# Side-chain recognition between a minibinder and a response regulator

The target is a response regulator transcription factor from Enterobacteriaceae, or possibly one domain of it.

Target sequence: MGFYLITDDSYFAAGLSELYREQGKVLVNIAPEIADVRAMSENIGSSDVVFLAVDNNAKAVPIILELRRCRARIVQVFEHVNKKLRHFGVGYLVKGCDPADFLHWERRGKARRIFIPARSVYFLCGMLDGTEIVELANEHHVQPRAVYGNIHYVMRKFGLKPGGAWSLLLLYRLVLVSETGMLLNDYRLRAA

Starting binder sequence: DEMRELLEAILQIHKHEGTPRAQRLAKAIEAYLKGGEEAVPKEDAKGLKEMQKMLQQFMDFANQ

This is the structural model for those sequences.
């Protein structure tokens, strides 16, 4: 079992590396760039744990997609996040939490099945995949506007500000890391 | 600009995906971000405009 950290936060990186060193463990730091992640990904497998501490959602999403290819266990680490996410089964850690939470990352940081309708995951992933809105709507026997309304409803339930790029990309990265998103995205990839 | 932020993210998502459709869309987005609407090949302009329309409608829906 290997431990990796992907972050642009050098202070956090130093702290977590020292914590792991004190436990006799090596934490391998990777720059938060897709080329660096890809270069390391052949050494990363399903037994390994990757702490992802990148607050920029647009930067984090491509990294997550790469890490999913090697089926790494992704533990998302946020500076700040809405506590409501816990109510929907989202696994994450917060930088300011008790250091013991990073040693026992499975308790609060483990990826899980999130409590989101499968149809909402399908709409979200399809929208960001570039699937035409009419195609998404027709597959589920709804009007195109209902696709948007469905995603906005989920955002409000999760305590995310609707209508912003940041919130949309955050919801997407939460889905991509979740067990729900892994199952649905795998089916779409095989069907292509 | 939120549209540009979304388009940059979607570019990175599709740039490394395997389908011909995804690769074509990624190239259109990249051309648009670098050189504007005029830089987009004519055959790719429709797909890009449709994506931009969809994303704008999504963002506008939230402001209702």
């Amino acid at each position: 079992m290997g431990f990796y950290l992907i972050t642009d936060d050098s202070y956090f990186a130093a702290g977590l590396s020292e914590l792991y060193r004190e436990q006799g463990k090596v934490l391998v730091n990777i720059a938060p760039e897709i080329a660096d992640v890809r270069a390391m990904s052949e050494n990363i497998g399903s037994s390994d744990v990757v702490f992802l501490a990148v607050d920029n959602n647009a930067k984090a999403v491509p990294i997550i997609l790469e890490l999913r290819r090697c089926r790494a266990r992704i533990v998302q680490v946020f500076e700040h996040v809405n506590k409501k996410l816990r109510h929907f089964g989202v696994g994450y850690l917060v930088k300011g939490c008790d250091p013991a939470d990073f040693l026992h990352w499975e308790r609060r940081g483990k990826a899980r099945r999130i409590f989101i309708p499968a149809r909402s995951v399908y709409f979200l992933c399809g929208m960001l995949d570039g699937t035409e809105i009419v195609e998404l709507a027709n597959e589920h026997h709804v009007q195109p506007r209902a696709v948007y309304g469905n995603i906005h409803y989920v955002m409000r339930k999760f305590g995310l500000k609707p209508g912003g790029a940041w919130s949309l990309l955050l919801l997407y990265r939460l889905v991509l890391v979740s067990e729900t998103g892994m199952l649905l995205n795998d089916y779409r990839l095989r069907a292509a | 600009d939120e549209m540009r932020e979304l388009l940059e993210a979607i570019l990175q998502i599709h740039k490394h995906e395997g389908t011909p459709r995804a690769q074509r869309l990624a190239k259109a987005i990249e051309a648009y971000l670098k050189g504007g609407e005029e830089a987009v090949p004519k055959e790719d302009a429709k797909g890009l405009k449709e994506m931009q329309k969809m994303l704008q409608q999504f963002m506008d829906f939230a402001n209702q």

All structures and binding changes described here came from computational prediction, not from measurement.

## 1. R21T/L55A

With R21T/L55A, predicted binding was weaker than for the starting design. The binder's Arg21, in helix 2, had grazed target Gly130 and Thr131, while Leu55, in helix 3, had brushed target Met127. Neither shorter replacement kept a steady contact. Helix 1 also lost interactions with target Ala58, Ala165 and Leu169, though it gained others. The cost could not be assigned to either edit.

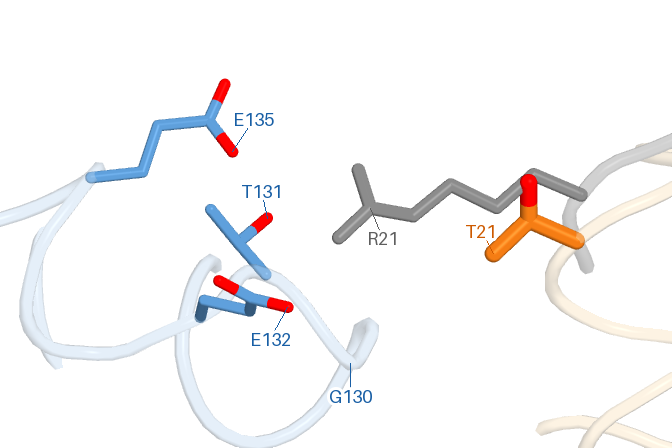
R21T near target Gly130 and Thr131, with the old side chain gray, the new one orange and target residues blue. Here and below, any dashes link polar atoms that lie close in one sampled model; a bond that most other predictions lack is treated as absent in the text.

## 2. F58W

F58W scored below the starting design. The binder's Phe58, in helix 3, sat among target Met127, Tyr148, Ile151, His152, Met155 and Leu168, a largely hydrophobic pocket. Tryptophan retained these neighbors and reached Gly163 and Gly164, but binder Phe61 lost target Gly149 and binder His16 lost its hydrogen bond to target Arg38. The larger ring may have disturbed the surrounding fit.

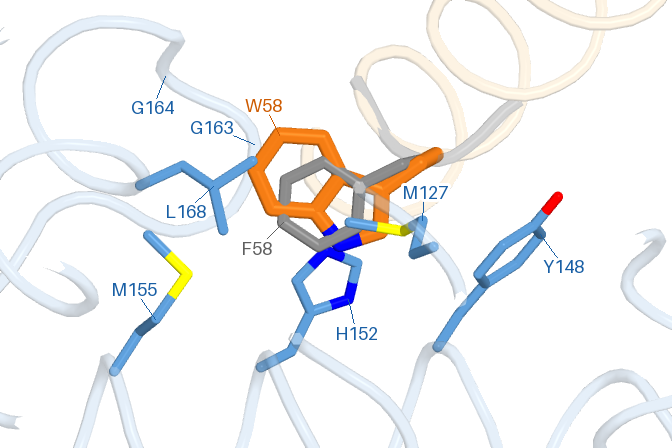
F58W with target Met127, Tyr148, His152, Met155 and Leu168.

## 3. M54K

M54K strengthened predicted binding and became the best design so far. In helix 3, the binder's methionine had rested against target Met127, Ile133 and Tyr148. Lysine gave up Tyr148 but kept the other contacts, adding hydrogen bonds to the backbone of target Gly126, Asp129 and Thr131. It probably suited the site because its hydrocarbon stem could stand in for methionine while its ammonium group engaged backbone carbonyls.

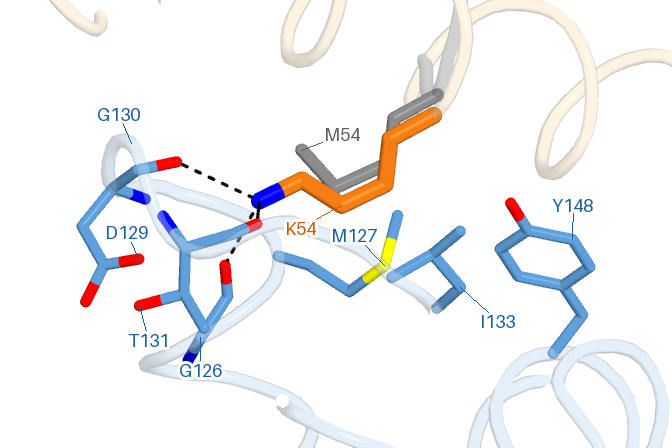
M54K with target Gly126, Met127, Asp129, Thr131 and Ile133.

## 4. H14F

Predicted binding became much weaker with H14F. The binder's His14, in helix 1, had hydrogen-bonded to the backbone of target Leu128 and touched Asp129. Phenylalanine, whose ring has no nitrogen to donate that bond, merely leaned against Leu128. Losing this polar anchor was the likely cause, although binder His16 also lost a hydrogen bond to target Arg69.

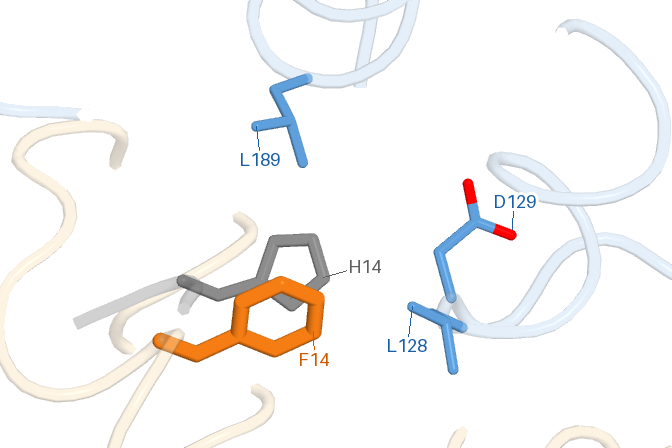
H14F beside target Leu128 and Asp129.

## 5. K54M/F58L

The K54M/F58L variant scored far below the best design so far. Restoring methionine at binder position 54 removed the hydrogen bonds to the target's Gly126–Thr131 backbone. Leu58 remained in the pocket but no longer reached target Met155 or Gly163. The reversal at 54 presumably explained part of the drop, and a less complete filling of the pocket may have added to it.

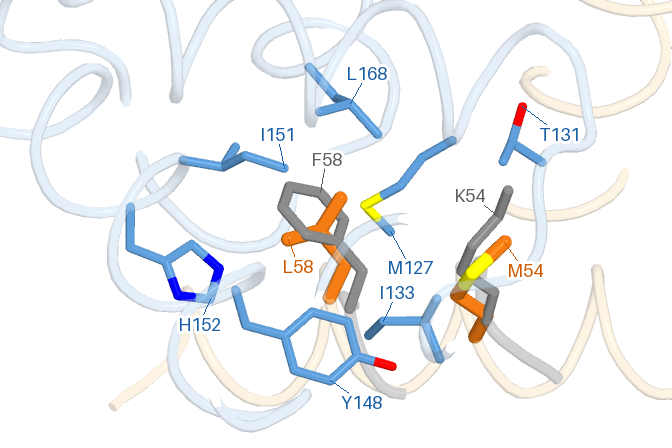
F58L and K54M with target Met127, Thr131, Ile133, Tyr148 and Leu168.

## 6. L6N/M51Q

L6N/M51Q gave weaker predicted binding. In helix 1, the binder's Leu6 had contacted target Ala165 and Leu169, whereas asparagine only skimmed Leu168 and Leu169. In helix 3, Gln51 exchanged methionine's contact with target Asp129 for hydrogen bonds to the backbone of Met127 and Gly130. An amide beside nonpolar side chains may have been costly, but the two edits were not tested separately.

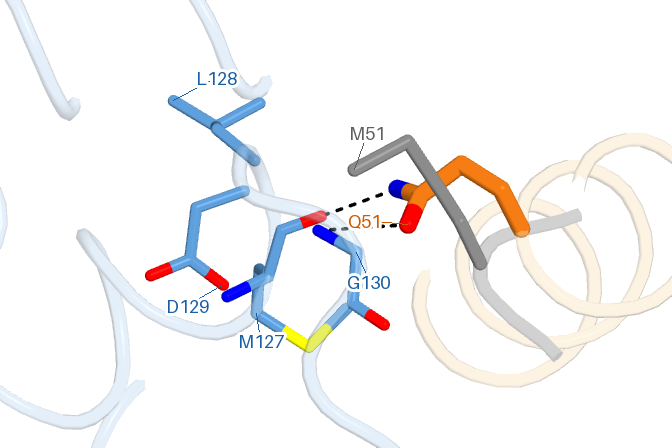
M51Q near target Met127, Leu128, Asp129 and Gly130.

## 7. I10M

I10M scored below the best design so far. Both isoleucine and methionine at this helix 1 position of the binder touched target Leu128, and some contacts were gained elsewhere, so the contacts did not explain the decline. The more rigid, branched isoleucine may simply have fitted better.

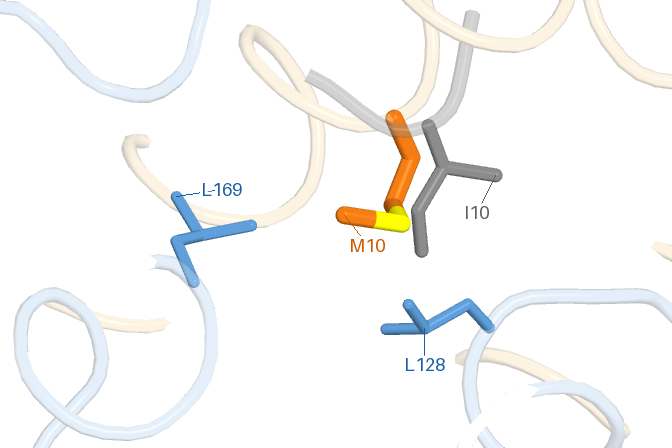
I10M beside target Leu128 and Leu169.

## 8. T19L/E50Y

Predicted binding was essentially unchanged by T19L/E50Y, and the pair was not kept. The binder's Thr19, in a loop, had no steady partner, and leucine only grazed target Arg190. In helix 3, Tyr50 kept glutamate's contact with target Glu132 and added a hydrogen bond to the backbone of Ile133, without net benefit to the variant.

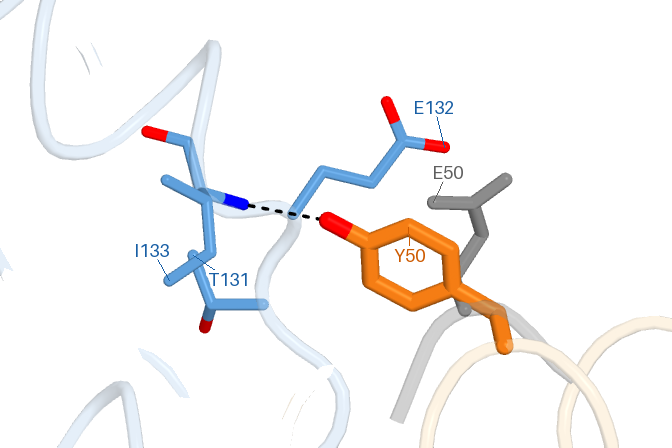
E50Y with target Thr131, Glu132 and Ile133.

## 9. E5Q/E50I/F58Y/A62V

E5Q/E50I/F58Y/A62V scored above the best design so far, and all four edits were carried forward. In the binder's helix 1, Gln5 met target Trp166, where glutamate had only brushed Ala165. In helix 3, Ile50 touched target Gly130 as well as Glu132, and removed a negative charge from beside that acid. Tyr58 kept an aromatic ring against target Met127, Tyr148, Ile151, Met155 and Leu168. Val62 extended alanine's contact with target Pro162 to His152 and Gly163. No single edit could be credited.

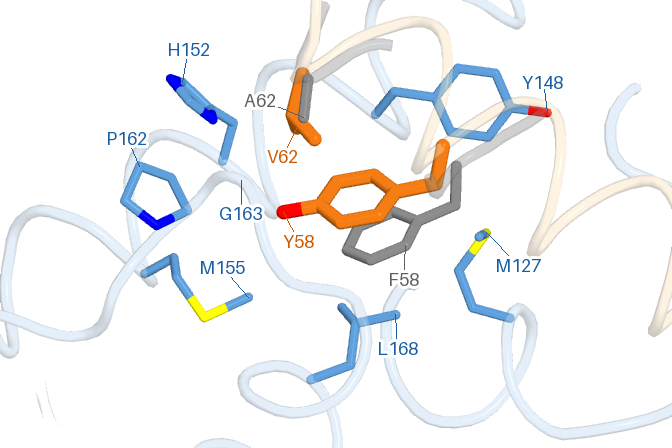
F58Y and A62V with target Met127, Tyr148, His152, Pro162 and Gly163.

## 10. L6A/Q57D

Predicted binding was stronger with L6A/Q57D, which became the best design so far. The binder's Ala6 kept target Ala165 but relinquished Leu169, which binder Ile10 now touched. Binder Glu2 gained contacts with target Gly164 and Trp166. In helix 3, Asp57 still lay against target Tyr148 but lacked glutamine's hydrogen bond to it. A smaller residue at 6 may have let helix 1 settle differently, although either edit could have supplied the gain.

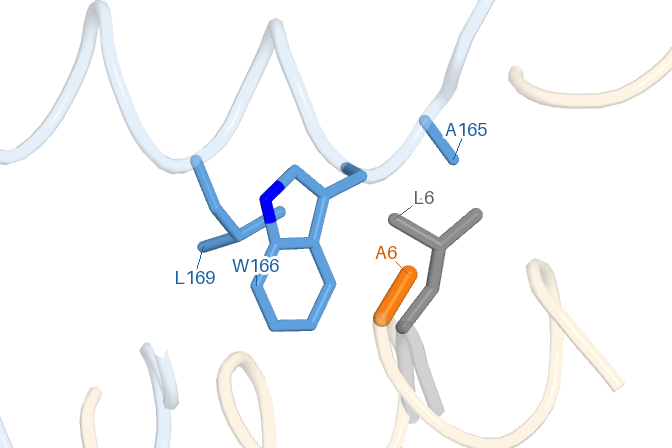
L6A near target Ala165, Trp166 and Leu169.

## 11. I50V/F61Y

I50V/F61Y scored level with the best design so far and was set aside. The binder's Val50 touched target Gly130 and Glu132, as isoleucine had. Near the end of helix 3, Tyr61 preserved phenylalanine's contacts with target Arg145, Tyr148 and Gly149 and added His152. Both positions appeared to tolerate a close chemical relative.

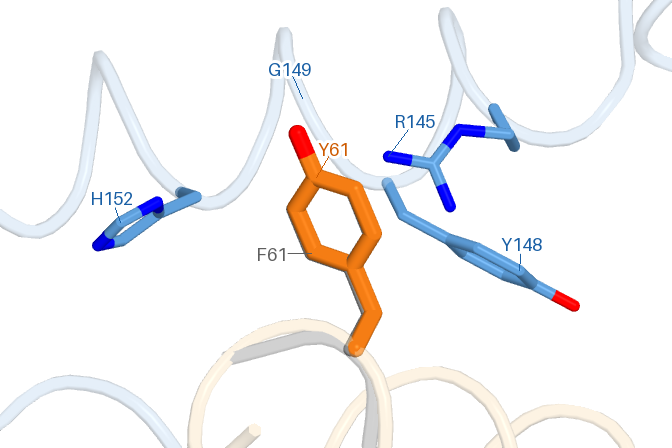
F61Y with target Arg145, Tyr148, Gly149 and His152.

## 12. I10M/L25R

I10M/L25R sharply weakened predicted binding. The binder's Met10 retained target Leu128 but lost Leu169. In helix 2, Leu25 had rested against target Asp129, and arginine touched Gly130 instead, forming no salt bridge with the nearby acid. Binder Glu2 also lost its hold on target Gly164 and Trp166. Since I10M alone had been unfavorable in an earlier background, it probably contributed, but the share of L25R remained uncertain.

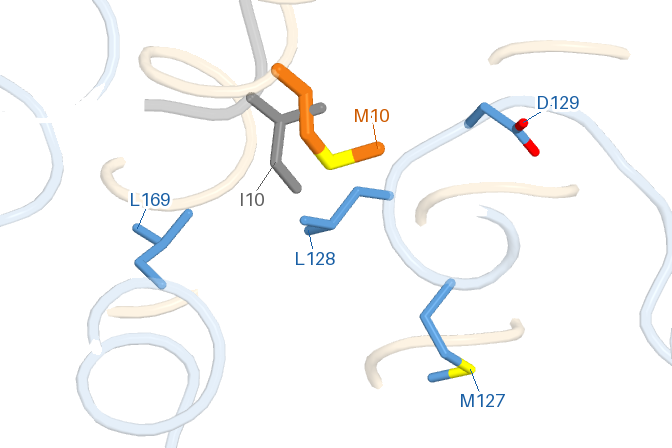
I10M with target Met127, Leu128, Asp129 and Leu169.

## 13. A6T

A6T made no appreciable difference to predicted binding, so alanine stayed. The binder's Thr6 kept target Ala165, reached Leu169 and hydrogen-bonded to the backbone of Trp166. Farther along helix 1, however, Ile13 lost target Val61 and His16 lost target Pro62. Gains at one end of the helix may have been offset at the other.

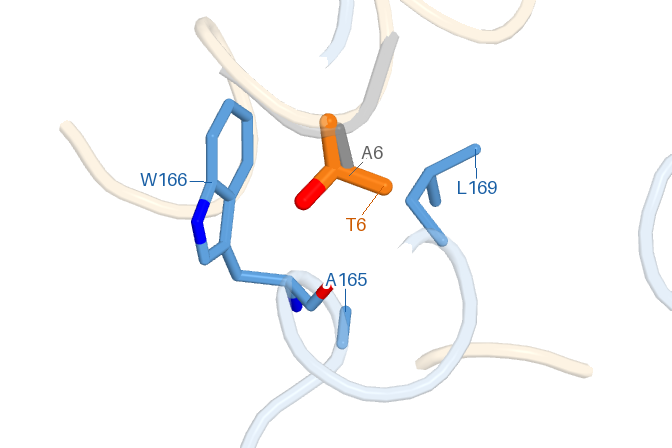
A6T beside target Ala165, Trp166 and Leu169.

## 14. G47L/V62L

The G47L/V62L variant scored below the best design so far. In the binder's helix 3, Leu47 made fuller contact with target Gly130 than glycine had. Leu62 kept valine's contacts with target His152 and Pro162 but lost Gly163. Extra bulk at either position may have been awkward beside these target loops, though the contacts offered no clear cause.

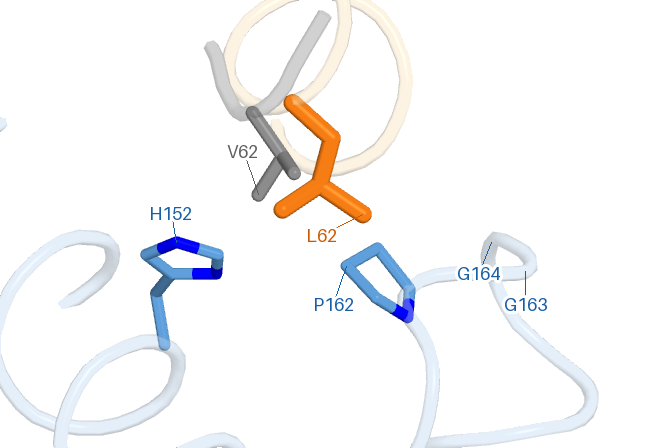
V62L near target His152, Pro162 and Gly163.

## 15. K54E

Predicted binding was weaker with K54E. The binder's Lys54 had hydrogen-bonded to the backbone of target Gly126, Asp129 and Thr131, and in this background also formed a salt bridge with Asp129. Glutamate lost these interactions and lay near the like charge of target Glu132. Neither its hydrogen bond to the Ile133 backbone nor a new salt bridge between binder Arg21 and target Asp129 made up the difference. As the methionine comparison had suggested, this site seemed to prefer a positively charged donor.

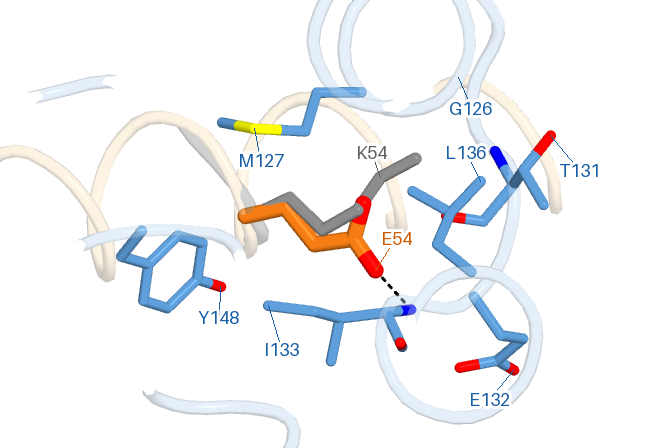
K54E with target Gly126, Thr131, Glu132 and Ile133.

## 16. E17D

E17D scored about the same as the best design so far and was not retained. The binder's Glu17, in helix 1, had formed a salt bridge with target Arg188, while the shorter aspartate made no steady contact. That bridge apparently contributed little, as is common for ion pairs that compete with water.

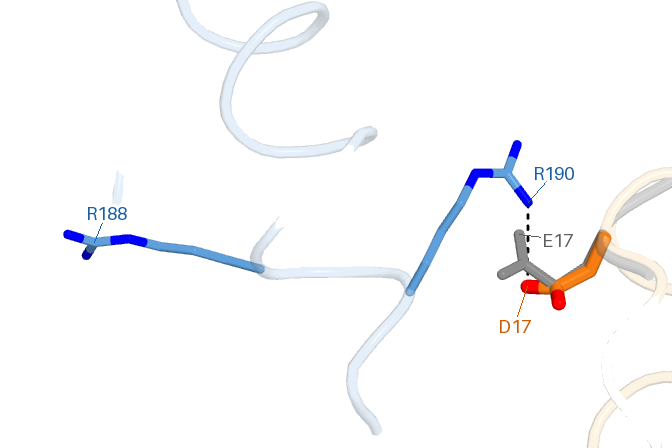
E17D near target Arg188 and Arg190.

## 17. V62A

Predicted binding held steady with V62A, and valine remained in place. Alanine at binder position 62 only lightly touched target His152, Pro162 and Gly163, all of which valine had contacted more fully. Those contacts therefore seemed dispensable, suggesting that the gain in variant 9 owed more to its other edits.

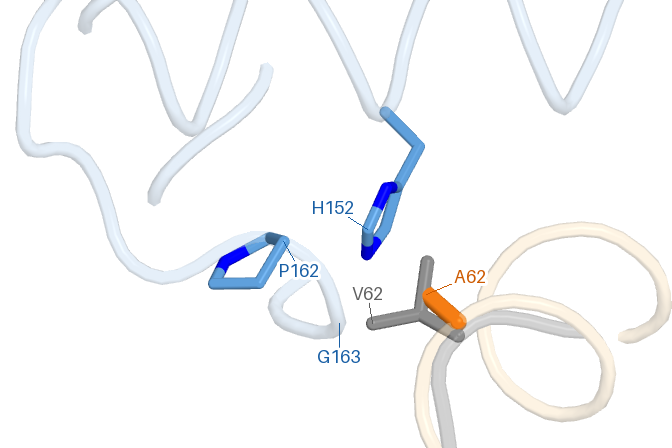
V62A with target His152, Pro162 and Gly163.

## 18. A9F/L25M

A9F/L25M scored below the best design so far. The binder's Ala9, in helix 1, had nestled against target Asn57, Ala58 and Leu169. Phenylalanine lost Ala58 and reached Val61 and Tyr172, while binder Glu2, Ala6 and Ile13 lost target Trp166, Ala165 and Val61, respectively. Binder Met25 preserved leucine's contact with target Asp129. The ring may have displaced helix 1, although an effect of L25M could not be excluded.

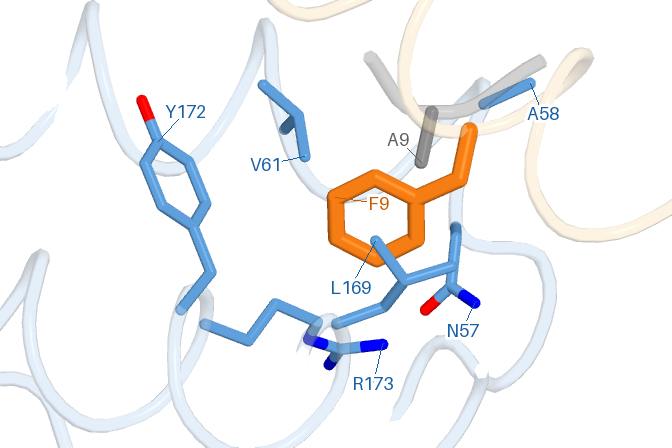
A9F with target Asn57, Ala58, Val61, Leu169 and Tyr172.

## The final design

The best design overall was variant 10, which carried E5Q/L6A/E50I/M54K/Q57D/F58Y/A62V. Its predicted binding was much stronger than that of the starting design, and its interface was modelled with confidence.

Final binder sequence: DEMRQALEAILQIHKHEGTPRAQRLAKAIEAYLKGGEEAVPKEDAKGLKIMQKKLQDYMDFVNQ

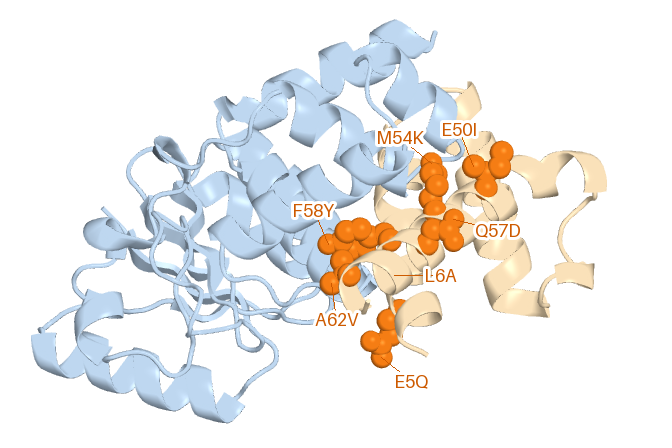
The final complex, with the target pale blue, the binder pale orange and side chains that differ from the start as orange spheres.

## What the target wants from a binder

The predictions favored polar anchors on the target's Gly126–Thr131 segment, which offered backbone partners and the acidic Asp129. Lysine at binder position 54 outperformed both methionine and glutamate, and histidine at 14 fared far better than phenylalanine.

In helix 3, they favored phenylalanine or tyrosine at 58, in the pocket formed by target Met127, Tyr148, Ile151 and Leu168. Tryptophan was disfavored, as was leucine in the one pairing tried. Either phenylalanine or tyrosine served at 61, against target Tyr148.

Along helix 1, the favored designs had compact side chains: alanine or threonine at 6, alanine at 9, and isoleucine rather than methionine at 10, beside target Leu128 and Leu169. Asparagine at 6, phenylalanine at 9, arginine at 25 and leucine at 62 appeared only in paired edits that weakened predicted binding, so the case for avoiding them was less certain.

Binder positions 17 and 50 allowed some latitude, and 62 accepted alanine or valine. Overall, the predictions favored preserving the polar anchors and the pocket's aromatic ring while avoiding added bulk at the interface.